# Shaping a nanobody against a DUF6270 domain

A phenylalanine projects from a helix of the DUF6270 domain-containing protein of Escherichia coli, offering a broad, nonpolar ring to a partner. It belongs to a largely helical site that mixes hydrophobic and charged side chains, and our binder for that site is a 117-residue nanobody. All structures and binding outcomes here come from computational prediction, not from experiment.

Target sequence: MLKRGCAETEAIFFEKAVCFCEKINNLFPGVLVVIHEARYSDYYLENGNIQKFSEERRFLNALTNARLNIYYELLKEKIKNSISIRLDEQYVVSCKEHKWGLSPFHYINDYYVEFINKLNTISIK

Starting nanobody: QVQLQESGGGLVQPGGSLRLSCAASGSVDSGYVWGWYRQAPGKQREPVAISLPSGSTAYAEPVKGRFTISRDNAQNKVYLQMNSLKPEDTAVYYCWLYHLLTGRESWGQGTQVTVSS

Folding the sequences together gives this model.
């Protein structure tokens, strides 16, 4: 049960996030901010096969991803000079053999390669 | 504080259908996740279905394709359409509200669903 301090913590976070965005806009008006819209994966690759995380993990992912999306939308709304990178679902797959272990956000190598490719495309423009 | 009241439970034969309803009293804004949990005798309470503010849904594997969650934001209600019911679906079903930003949780008192010949 996630009751203690949650409402207060979220209110403080939004206050500070708005303040942070305004500071970025004022101090760095010519800087393009890239928002990486990462999300938790429901699947992982193990020995060439796609596996599902547990049902419990996948339900938690749905809640976490919904909360993250609220944060991403706030940033996109409040940062005047921004662009988002949100990779296609095919890349949103975790790697069992990831150097930091299995986690819903420890992706397969192709995820990181594609992110860099998209980032380089933005830099050329 | 939001209060929840379930209805629509009962006794049904295998292969039958039931539609659960849950009405919320109080203020329910766009940040709430609606859900259904269930608890079978001797088992832990488990998630069945959730409806996210975006309109996206998620289901436990045993109920995929058979159960459908839907919400009516105008009437502050959530529904669970339960088709092709099996004896394994026998449980007390609980309505659940969860606020994504504050973490506030509300639970209904539960409605019994019994699937038996």
């Amino acid at each position: 049960m996630l009751k203690r301090g949650c409402a207060e913590t979220e209110a403080i976070f939004f206050e500070k996030a708005v303040c942070f965005c305004e500071k970025i806009n004022n101090l760095f008006p010519g800087v393009l901010v890239v928002i990486h819209e990462a999300r938790y994966s429901d699947y992982y690759l193990e020995n060439g096969n796609i596996q599902k995380f547990s049902e419990e993990r996948r339900f938690l992912n749905a809640l976490t991803n919904a909360r993250l999306n609220i944060y991403y939308e706030l940033l996109k709304e409040k940062i005047k000079n921004s662009i988002s990178i949100r990779l296609d679902e095919q890349y949103v797959v975790s790697c069992k053999e990831h150097k930091w272990g299995l986690s819903p956000f420890h992706y397969i190598n192709d995820y990181y390669v594609e992110f860099i490719n998209k980032l380089n495309t933005i830099s050329i423009k | 504080q939001v209060q929840l009241q379930e209805s629509g439970g009962g006794l049904v034969q295998p292969g039958g259908s039931l539609r659960l309803s849950c009405a919320a009293s109080g203020s329910v804004d766009s940040g709430y996740v609606w859900g259904w949990y269930r608890q079978a005798p001797g088992k832990q309470r488990e998630p069945v279905a959730i409806s996210l503010p975006s309109g996206s849904t998620a289901y436990a594997e045993p109920v995929k394709g058979r159960f459908t969650i839907s919400r009516d934001n105008a009437q502050n209600k959530v529904y669970l359409q339960m088709n092709s019911l099996k004896p394994e679906d026998t449980a007390v079903y609980y309505c659940w509200l969860y606020h994504l930003l504050t973490g506030r949780e509300s639970w209904g008192q539960g409605t019994q669903v019994t699937v038996s010949s």

Residues are numbered sequentially along each chain, without an antibody numbering scheme. The phenylalanine is the target's Phe59, which the nanobody covers with Pro47, Ile50 and Ala60. Farther along the helix, target Leu63, Ala66, Arg67 and Ile70 meet the third binding loop, CDR3. Each step makes substitutions in the incumbent, the best design so far, and is judged against it.

## The helical face

Step 1, V33Y/L100N, is predicted to destabilize the complex. In the incumbent, Val33 of CDR1 rests against target Leu63, while Leu100 of CDR3 covers Leu63, Ala66 and Ile70 and hydrogen-bonds to Arg67 through its backbone. The variant cannot be placed reliably. Tyrosine may crowd the helix, or asparagine may be too polar for it. The incumbent stays.

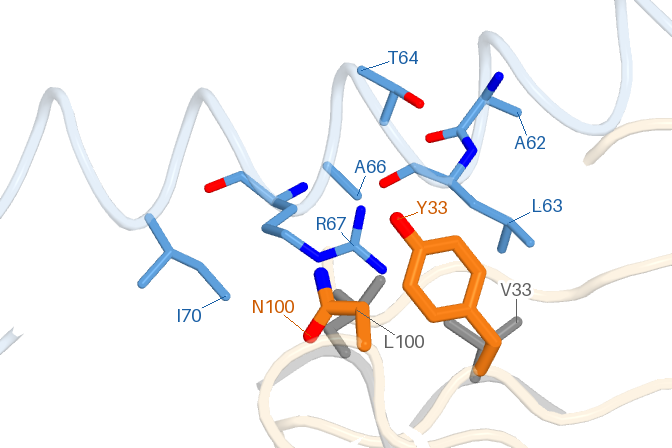
V33Y/L100N is laid onto the earlier pose near target Leu63, Ala66, Arg67 and Ile70, with old side chains gray, new ones orange and target residues blue. Here and below, any dashes link polar atoms that lie close in one sampled model; a bond that most other predictions lack is treated as absent in the text.

Step 2 tries I50F/L101N, which is predicted to be harmful and is dropped. Ile50 of CDR2 lies against target Phe59, and Leu101 of CDR3 against Glu10, Phe14 and Ile70. No dependable pose emerges for the variant. An amide would be a poor cover for Phe14 and Ile70, though the added bulk at position 50 could also be responsible.

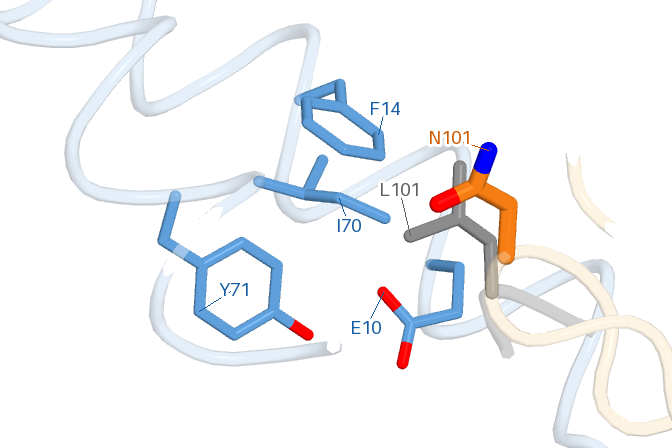
L101N is laid onto the earlier pose beside target Glu10, Phe14 and Ile70.

In step 3, Y59L/W96Y is predicted to destabilize the complex. The nanobody's Tyr59, in CDR2, only grazes the target's Phe59, whereas Trp96 of CDR3 presses against Leu63. The variant's placement is uncertain, so losing the large indole ring is only a plausible explanation. Neither substitution is kept.

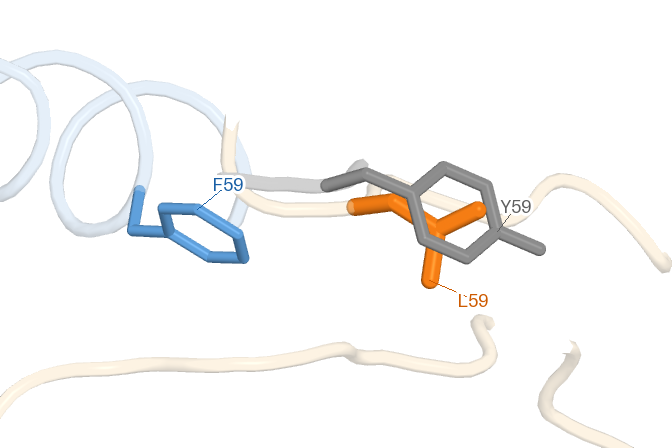
Y59L is shown beside target Phe59.

Step 4 brings Y98R/T102P to CDR3, and the predicted effect is harmful. Tyr98 contacts target Leu63 and hydrogen-bonds to Arg67, and Thr102 touches Ala7. Arginine could repel Arg67, and proline could constrain the loop, but the variant has no trustworthy pose in which to check either idea. It is discarded.

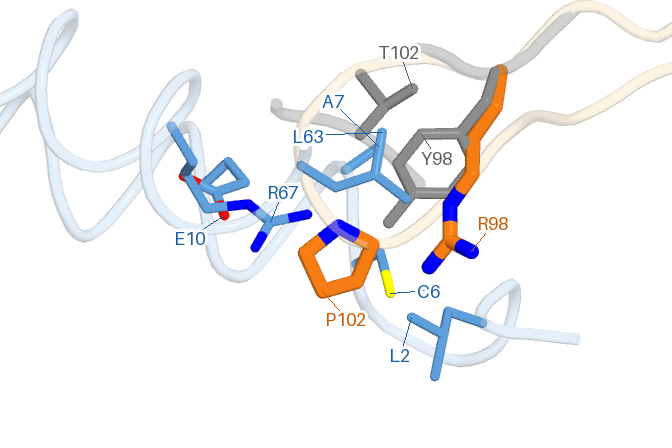
Y98R/T102P is laid onto the earlier pose near target Ala7, Glu10, Leu63 and Arg67.

## The flanks of the site

Step 5, G31Y, is predicted to stabilize the complex greatly. Gly31 in CDR1 has no side chain and no consistent contact with the target. Tyrosine reaches target Phe14 and Ile70, and the nanobody's Leu101 now also meets Phe13. The ring probably extends the cover over this hydrophobic patch, and because the substitution is made alone, the gain can be assigned to it. This design becomes the incumbent.

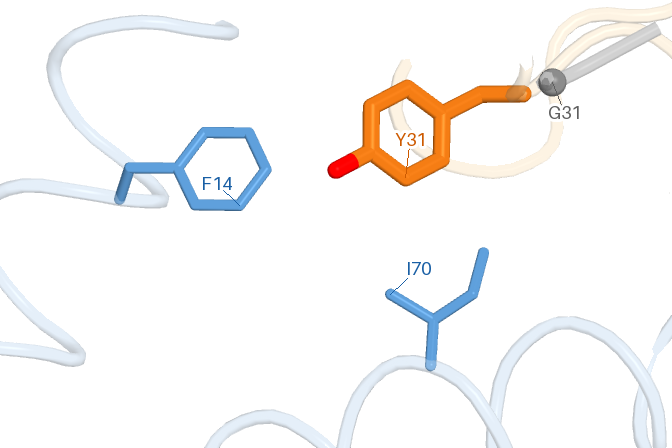
G31Y is shown with target Phe14 and Ile70.

For step 6, Y59F/Y98S, the prediction is severely harmful. Position 59, at the edge of the interface, loses only a hydroxyl group. Position 98 loses the ring that lies against target Leu63 and positions a hydrogen bond to Arg67. The second change seems the likelier cause, although the variant cannot be docked with confidence. The incumbent stands.

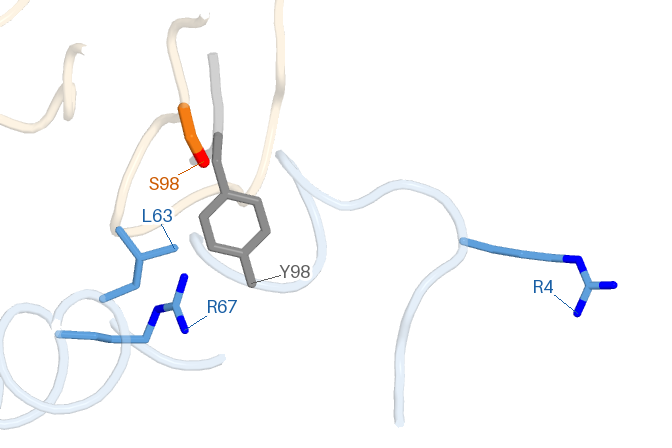
Y98S is shown near target Arg4, Leu63 and Arg67.

Step 7 introduces S30R/A58K, which is predicted to be helpful. Position 30 in CDR1 has no stable target contact before or after. In CDR2, Ala58 merely brushes target Phe59, but lysine lays its long chain against Arg58 and Phe59 and forms a salt bridge with Asp42. These gains seem to outweigh the nearby positive charge of Arg58 and the loss of the nanobody's His99 hydrogen bond to Glu10. The contacts point to Lys58 without isolating it, and both substitutions are carried forward.

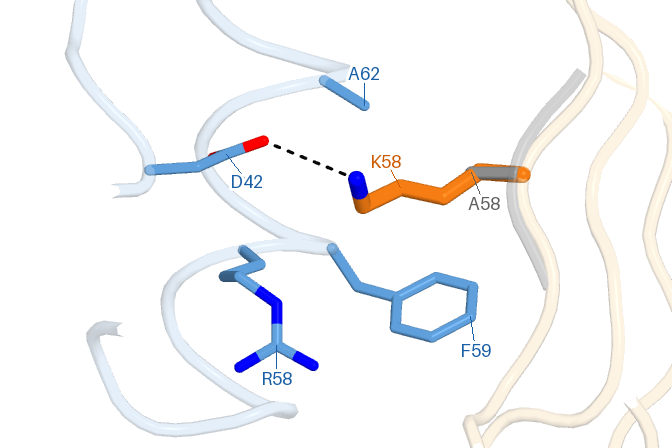
A58K is shown with target Asp42, Arg58, Phe59 and Ala62.

Step 8, Y59E, is predicted to be harmless but brings no gain. Like the tyrosine, the glutamate only skims target Phe59, and it now brushes Glu55, which framework Glu61 also contacts. Such a marginal position apparently tolerates even a charge. Tyr59 remains.

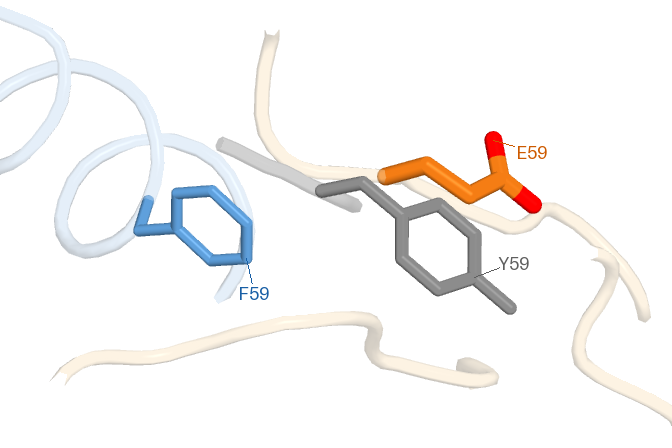
Y59E is shown beside target Phe59.

## Around Leu63 and Arg67

Step 9 pairs V33F/T102Q and is predicted to destabilize the complex severely. In the incumbent, Val33 sits against target Leu63, and Thr102 now lies by Gly5 and Glu10. The variant has no reliable pose and is rejected. As in step 1, an aromatic ring may not fit at position 33, though in each case a second substitution clouds the inference.

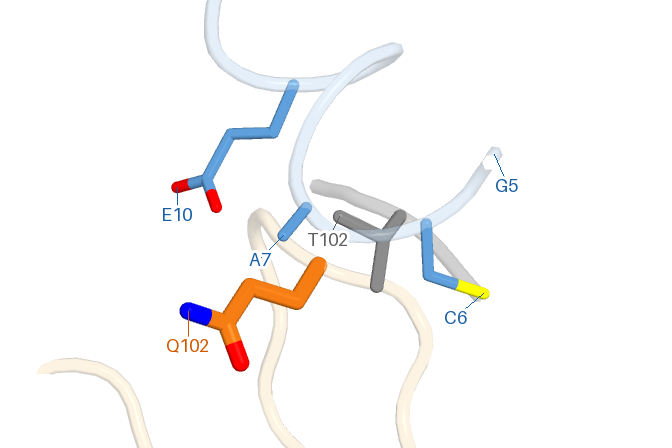
T102Q is shown near target Gly5, Cys6, Ala7 and Glu10.

In step 10, K58D/L100W is predicted to be very harmful. Aspartate puts a negative charge where Lys58 pairs with target Asp42, and tryptophan puts a bulky ring where Leu100 fits among Leu63, Ala66 and Ile70. Either could explain why the variant finds no convincing placement. The incumbent is retained.

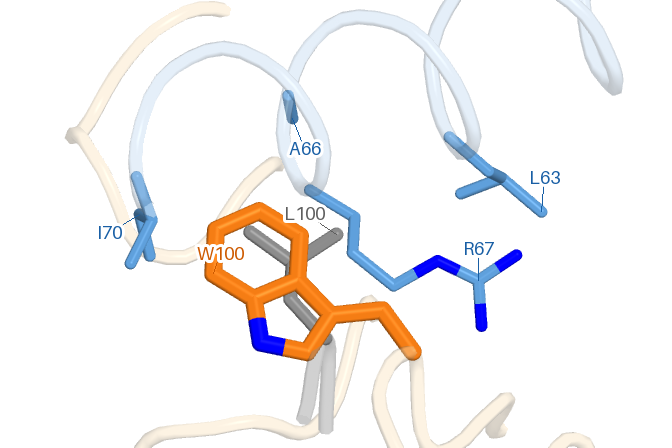
L100W is shown with target Leu63, Ala66, Arg67 and Ile70.

Step 11, V33S, leaves predicted stability about the same. Serine hardly reaches target Leu63, but the nanobody's Ile50 picks up contact there, perhaps compensating. The hydrogen bonds from Tyr98 and the Leu100 backbone to target Arg67 disappear without a net penalty, suggesting that they are dispensable. Val33 is kept.

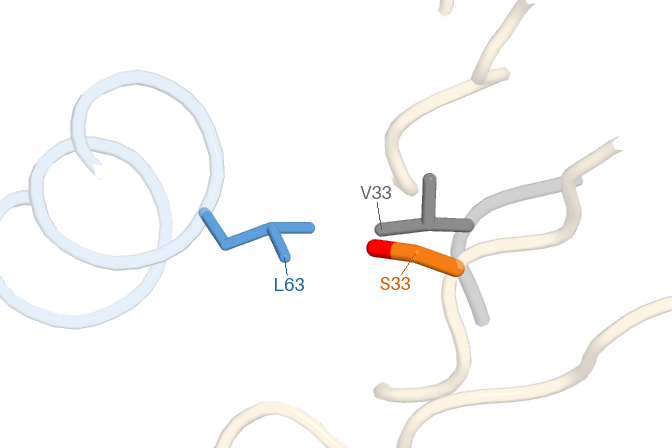
V33S is shown beside target Leu63.

Step 12 makes Y98L/H99K in CDR3, a pair predicted to destabilize the complex. Leucine still contacts target Leu63 but cannot make the tyrosine's hydrogen bond to Arg67. Lysine turns the faint contact of His99 with Glu10 into a salt bridge. Given step 11, the lost hydrogen bond is an incomplete explanation, and the ring itself may matter. A new salt bridge is no guarantee of improvement, and the pair is dropped.

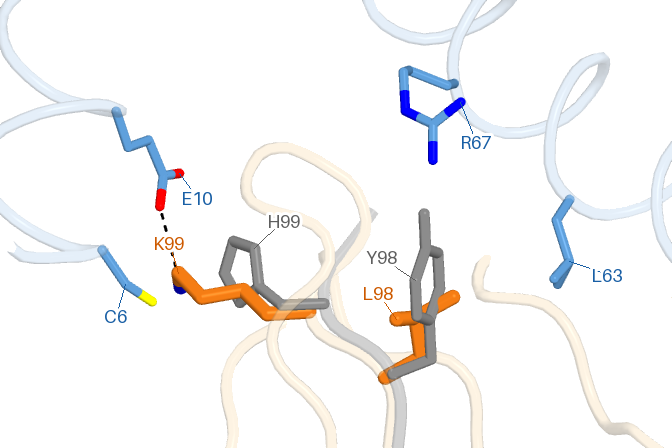
Y98L/H99K is shown with target Glu10, Leu63 and Arg67.

## The rim and the CDR3 loop

The predicted effect of step 13, L52M, is neutral. In the incumbent, Leu52 of CDR2 makes only glancing contact with target Ala62, Leu63 and Ala66. Flexible methionine settles more fully against the same residues, yet the extra contact yields no evident benefit. Leu52 stays.

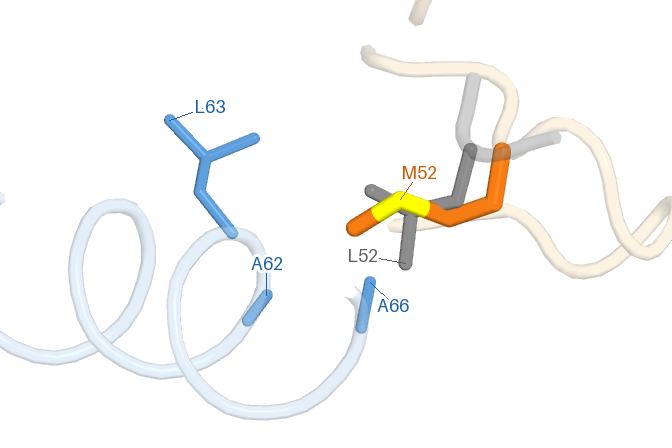
L52M is shown with target Ala62, Leu63 and Ala66.

Step 14, T102N/G103Q, is predicted to be harmless, without improving on the incumbent. CDR3 position 102 trades target Gly5 and Glu10 for contact and a backbone hydrogen bond with Arg4, while Gln103 reaches Arg67, where glycine had no regular contact. The nanobody's Arg30 gains a salt bridge to Glu10 and Tyr31 touches that residue too, but Leu100 loses its backbone bond to Arg67. The changes appear to balance, and neither substitution is adopted.

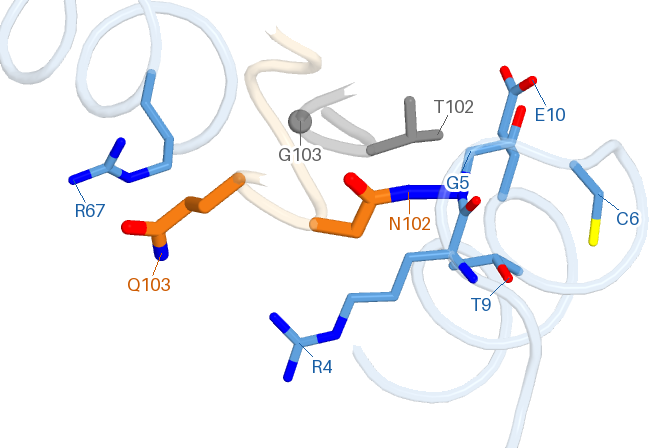
T102N/G103Q is shown near target Arg4, Gly5, Glu10 and Arg67.

With V33N/I50L, step 15 is predicted to be harmful. Asn33 still meets target Leu63, and Leu50 contacts both Phe59 and Leu63. Tyr98 and Leu100 lose their hydrogen bonds to Arg67, but that also happens harmlessly in step 11, so the contacts do not explain the decline. An amide against Leu63 or the altered branching at position 50 may be costly. The variant is set aside.

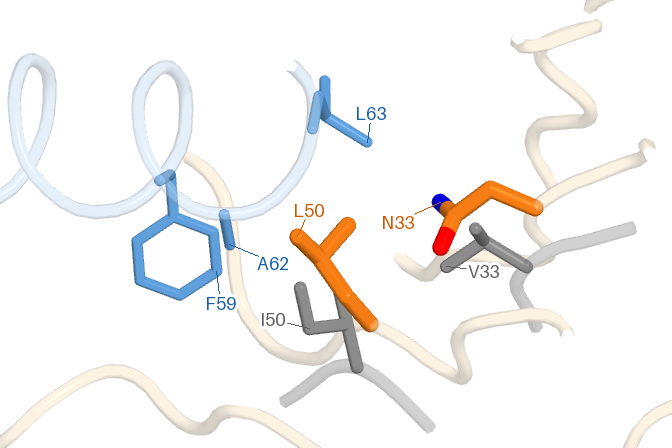
V33N/I50L is shown with target Phe59, Ala62 and Leu63.

Step 16, Y59M, makes no appreciable difference to predicted stability. Methionine only brushes target Glu55 and Phe59, much as tyrosine brushes Phe59, and it is not adopted. The tolerance of this position suggests that the losses in steps 3 and 6 owe more to the substitutions at 96 and 98.

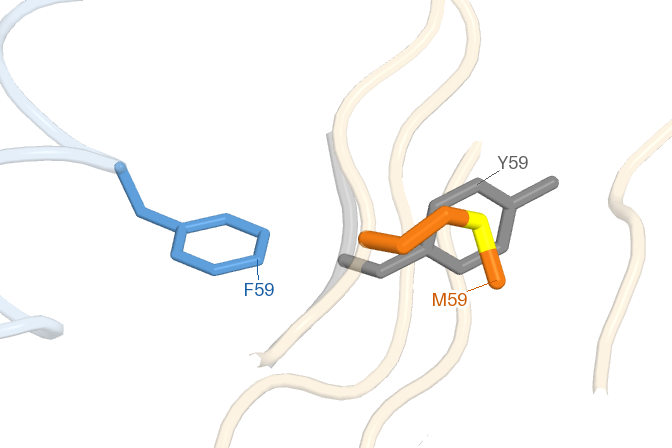
Y59M is shown beside target Phe59.

Step 17, H99N/L101I in CDR3, is predicted to stabilize the complex. Asn99 hydrogen-bonds to target Glu10, which histidine scarcely reaches. Ile101 keeps the leucine's contacts with Glu10, Phe14 and Ile70, lies against Phe13, and forms a backbone-to-backbone hydrogen bond with Ala7. The nanobody's Leu100 and Thr102 also gain contact with Arg67 and Thr9, respectively. The loop seems better seated, though neither substitution can be credited alone, and both enter the incumbent.

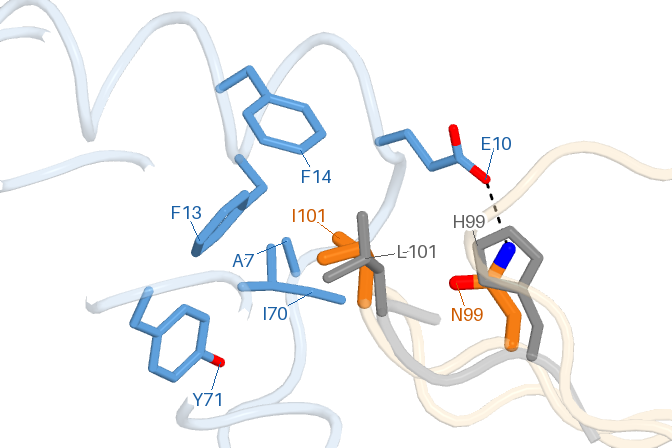
H99N/L101I is shown with target Ala7, Glu10, Phe13, Phe14 and Ile70.

In step 18, Y31L/I101N is predicted to destabilize the complex greatly. Leu31 still touches target Phe14 and Ile70. Asn101, however, gives up Ala7, Glu10, Phe13 and Ile70, instead contacting Ile12 and Phe14 and hydrogen-bonding to the Phe14 backbone. Asn99 loses its bond to Glu10 and Leu100 leaves Leu63, while the nanobody's Asp29 is no longer near the like charge of Glu10. A polar residue at 101 probably unseats the loop, consistent with step 2, although the smaller side chain at 31 may contribute. The incumbent is unchanged.

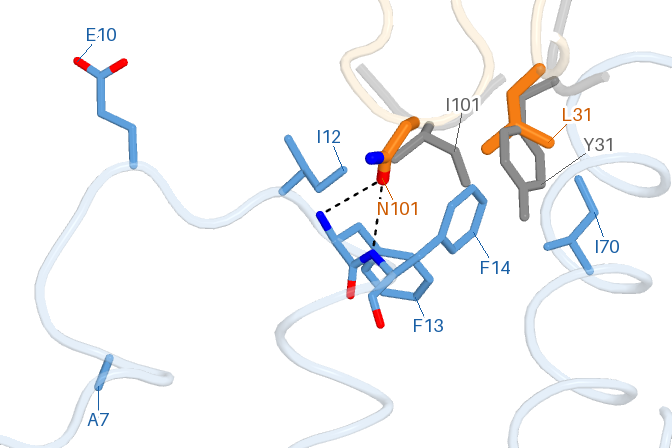
Y31L/I101N is shown with target Ala7, Glu10, Ile12, Phe13, Phe14 and Ile70.

## The interface as a whole

The best design overall comes from step 17 and carries S30R/G31Y/A58K/H99N/L101I. Its interface is modelled with confidence, and it is predicted to bind far better than the starting nanobody.

Final nanobody: QVQLQESGGGLVQPGGSLRLSCAASGSVDRYYVWGWYRQAPGKQREPVAISLPSGSTKYAEPVKGRFTISRDNAQNKVYLQMNSLKPEDTAVYYCWLYNLITGRESWGQGTQVTVSS

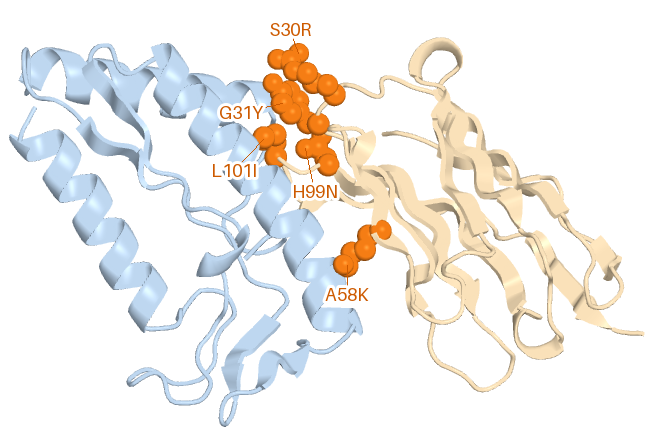
The final complex is shown with the target in pale blue, the nanobody in pale orange and side chains that differ from the start as orange spheres.

The predictions favor continuous hydrophobic cover with well-placed polar partners at its edges. Target Phe13, Phe14 and Ile70 are best served by an aromatic residue at nanobody position 31 and a branched aliphatic one at 101. The helix around target Leu63 is held by Trp96, Tyr98 and Leu100, with a small residue at 33, while Phe59 is covered by Pro47, Ile50 and Ala60. At the edges, the favored design offers a lysine at 58 to target Asp42, an asparagine at 99 to Glu10, and framework Glu61 to Lys52. Nanobody positions 52 and 59 accept the single substitutions tried without gain.

The features to avoid are inferred from paired substitutions and so are less certain: aromatic bulk at 33, replacement of Ile50, Trp96, Tyr98 or Leu100, a negative charge at 58, and a polar side chain at 101, where the target presents its hydrophobic patch.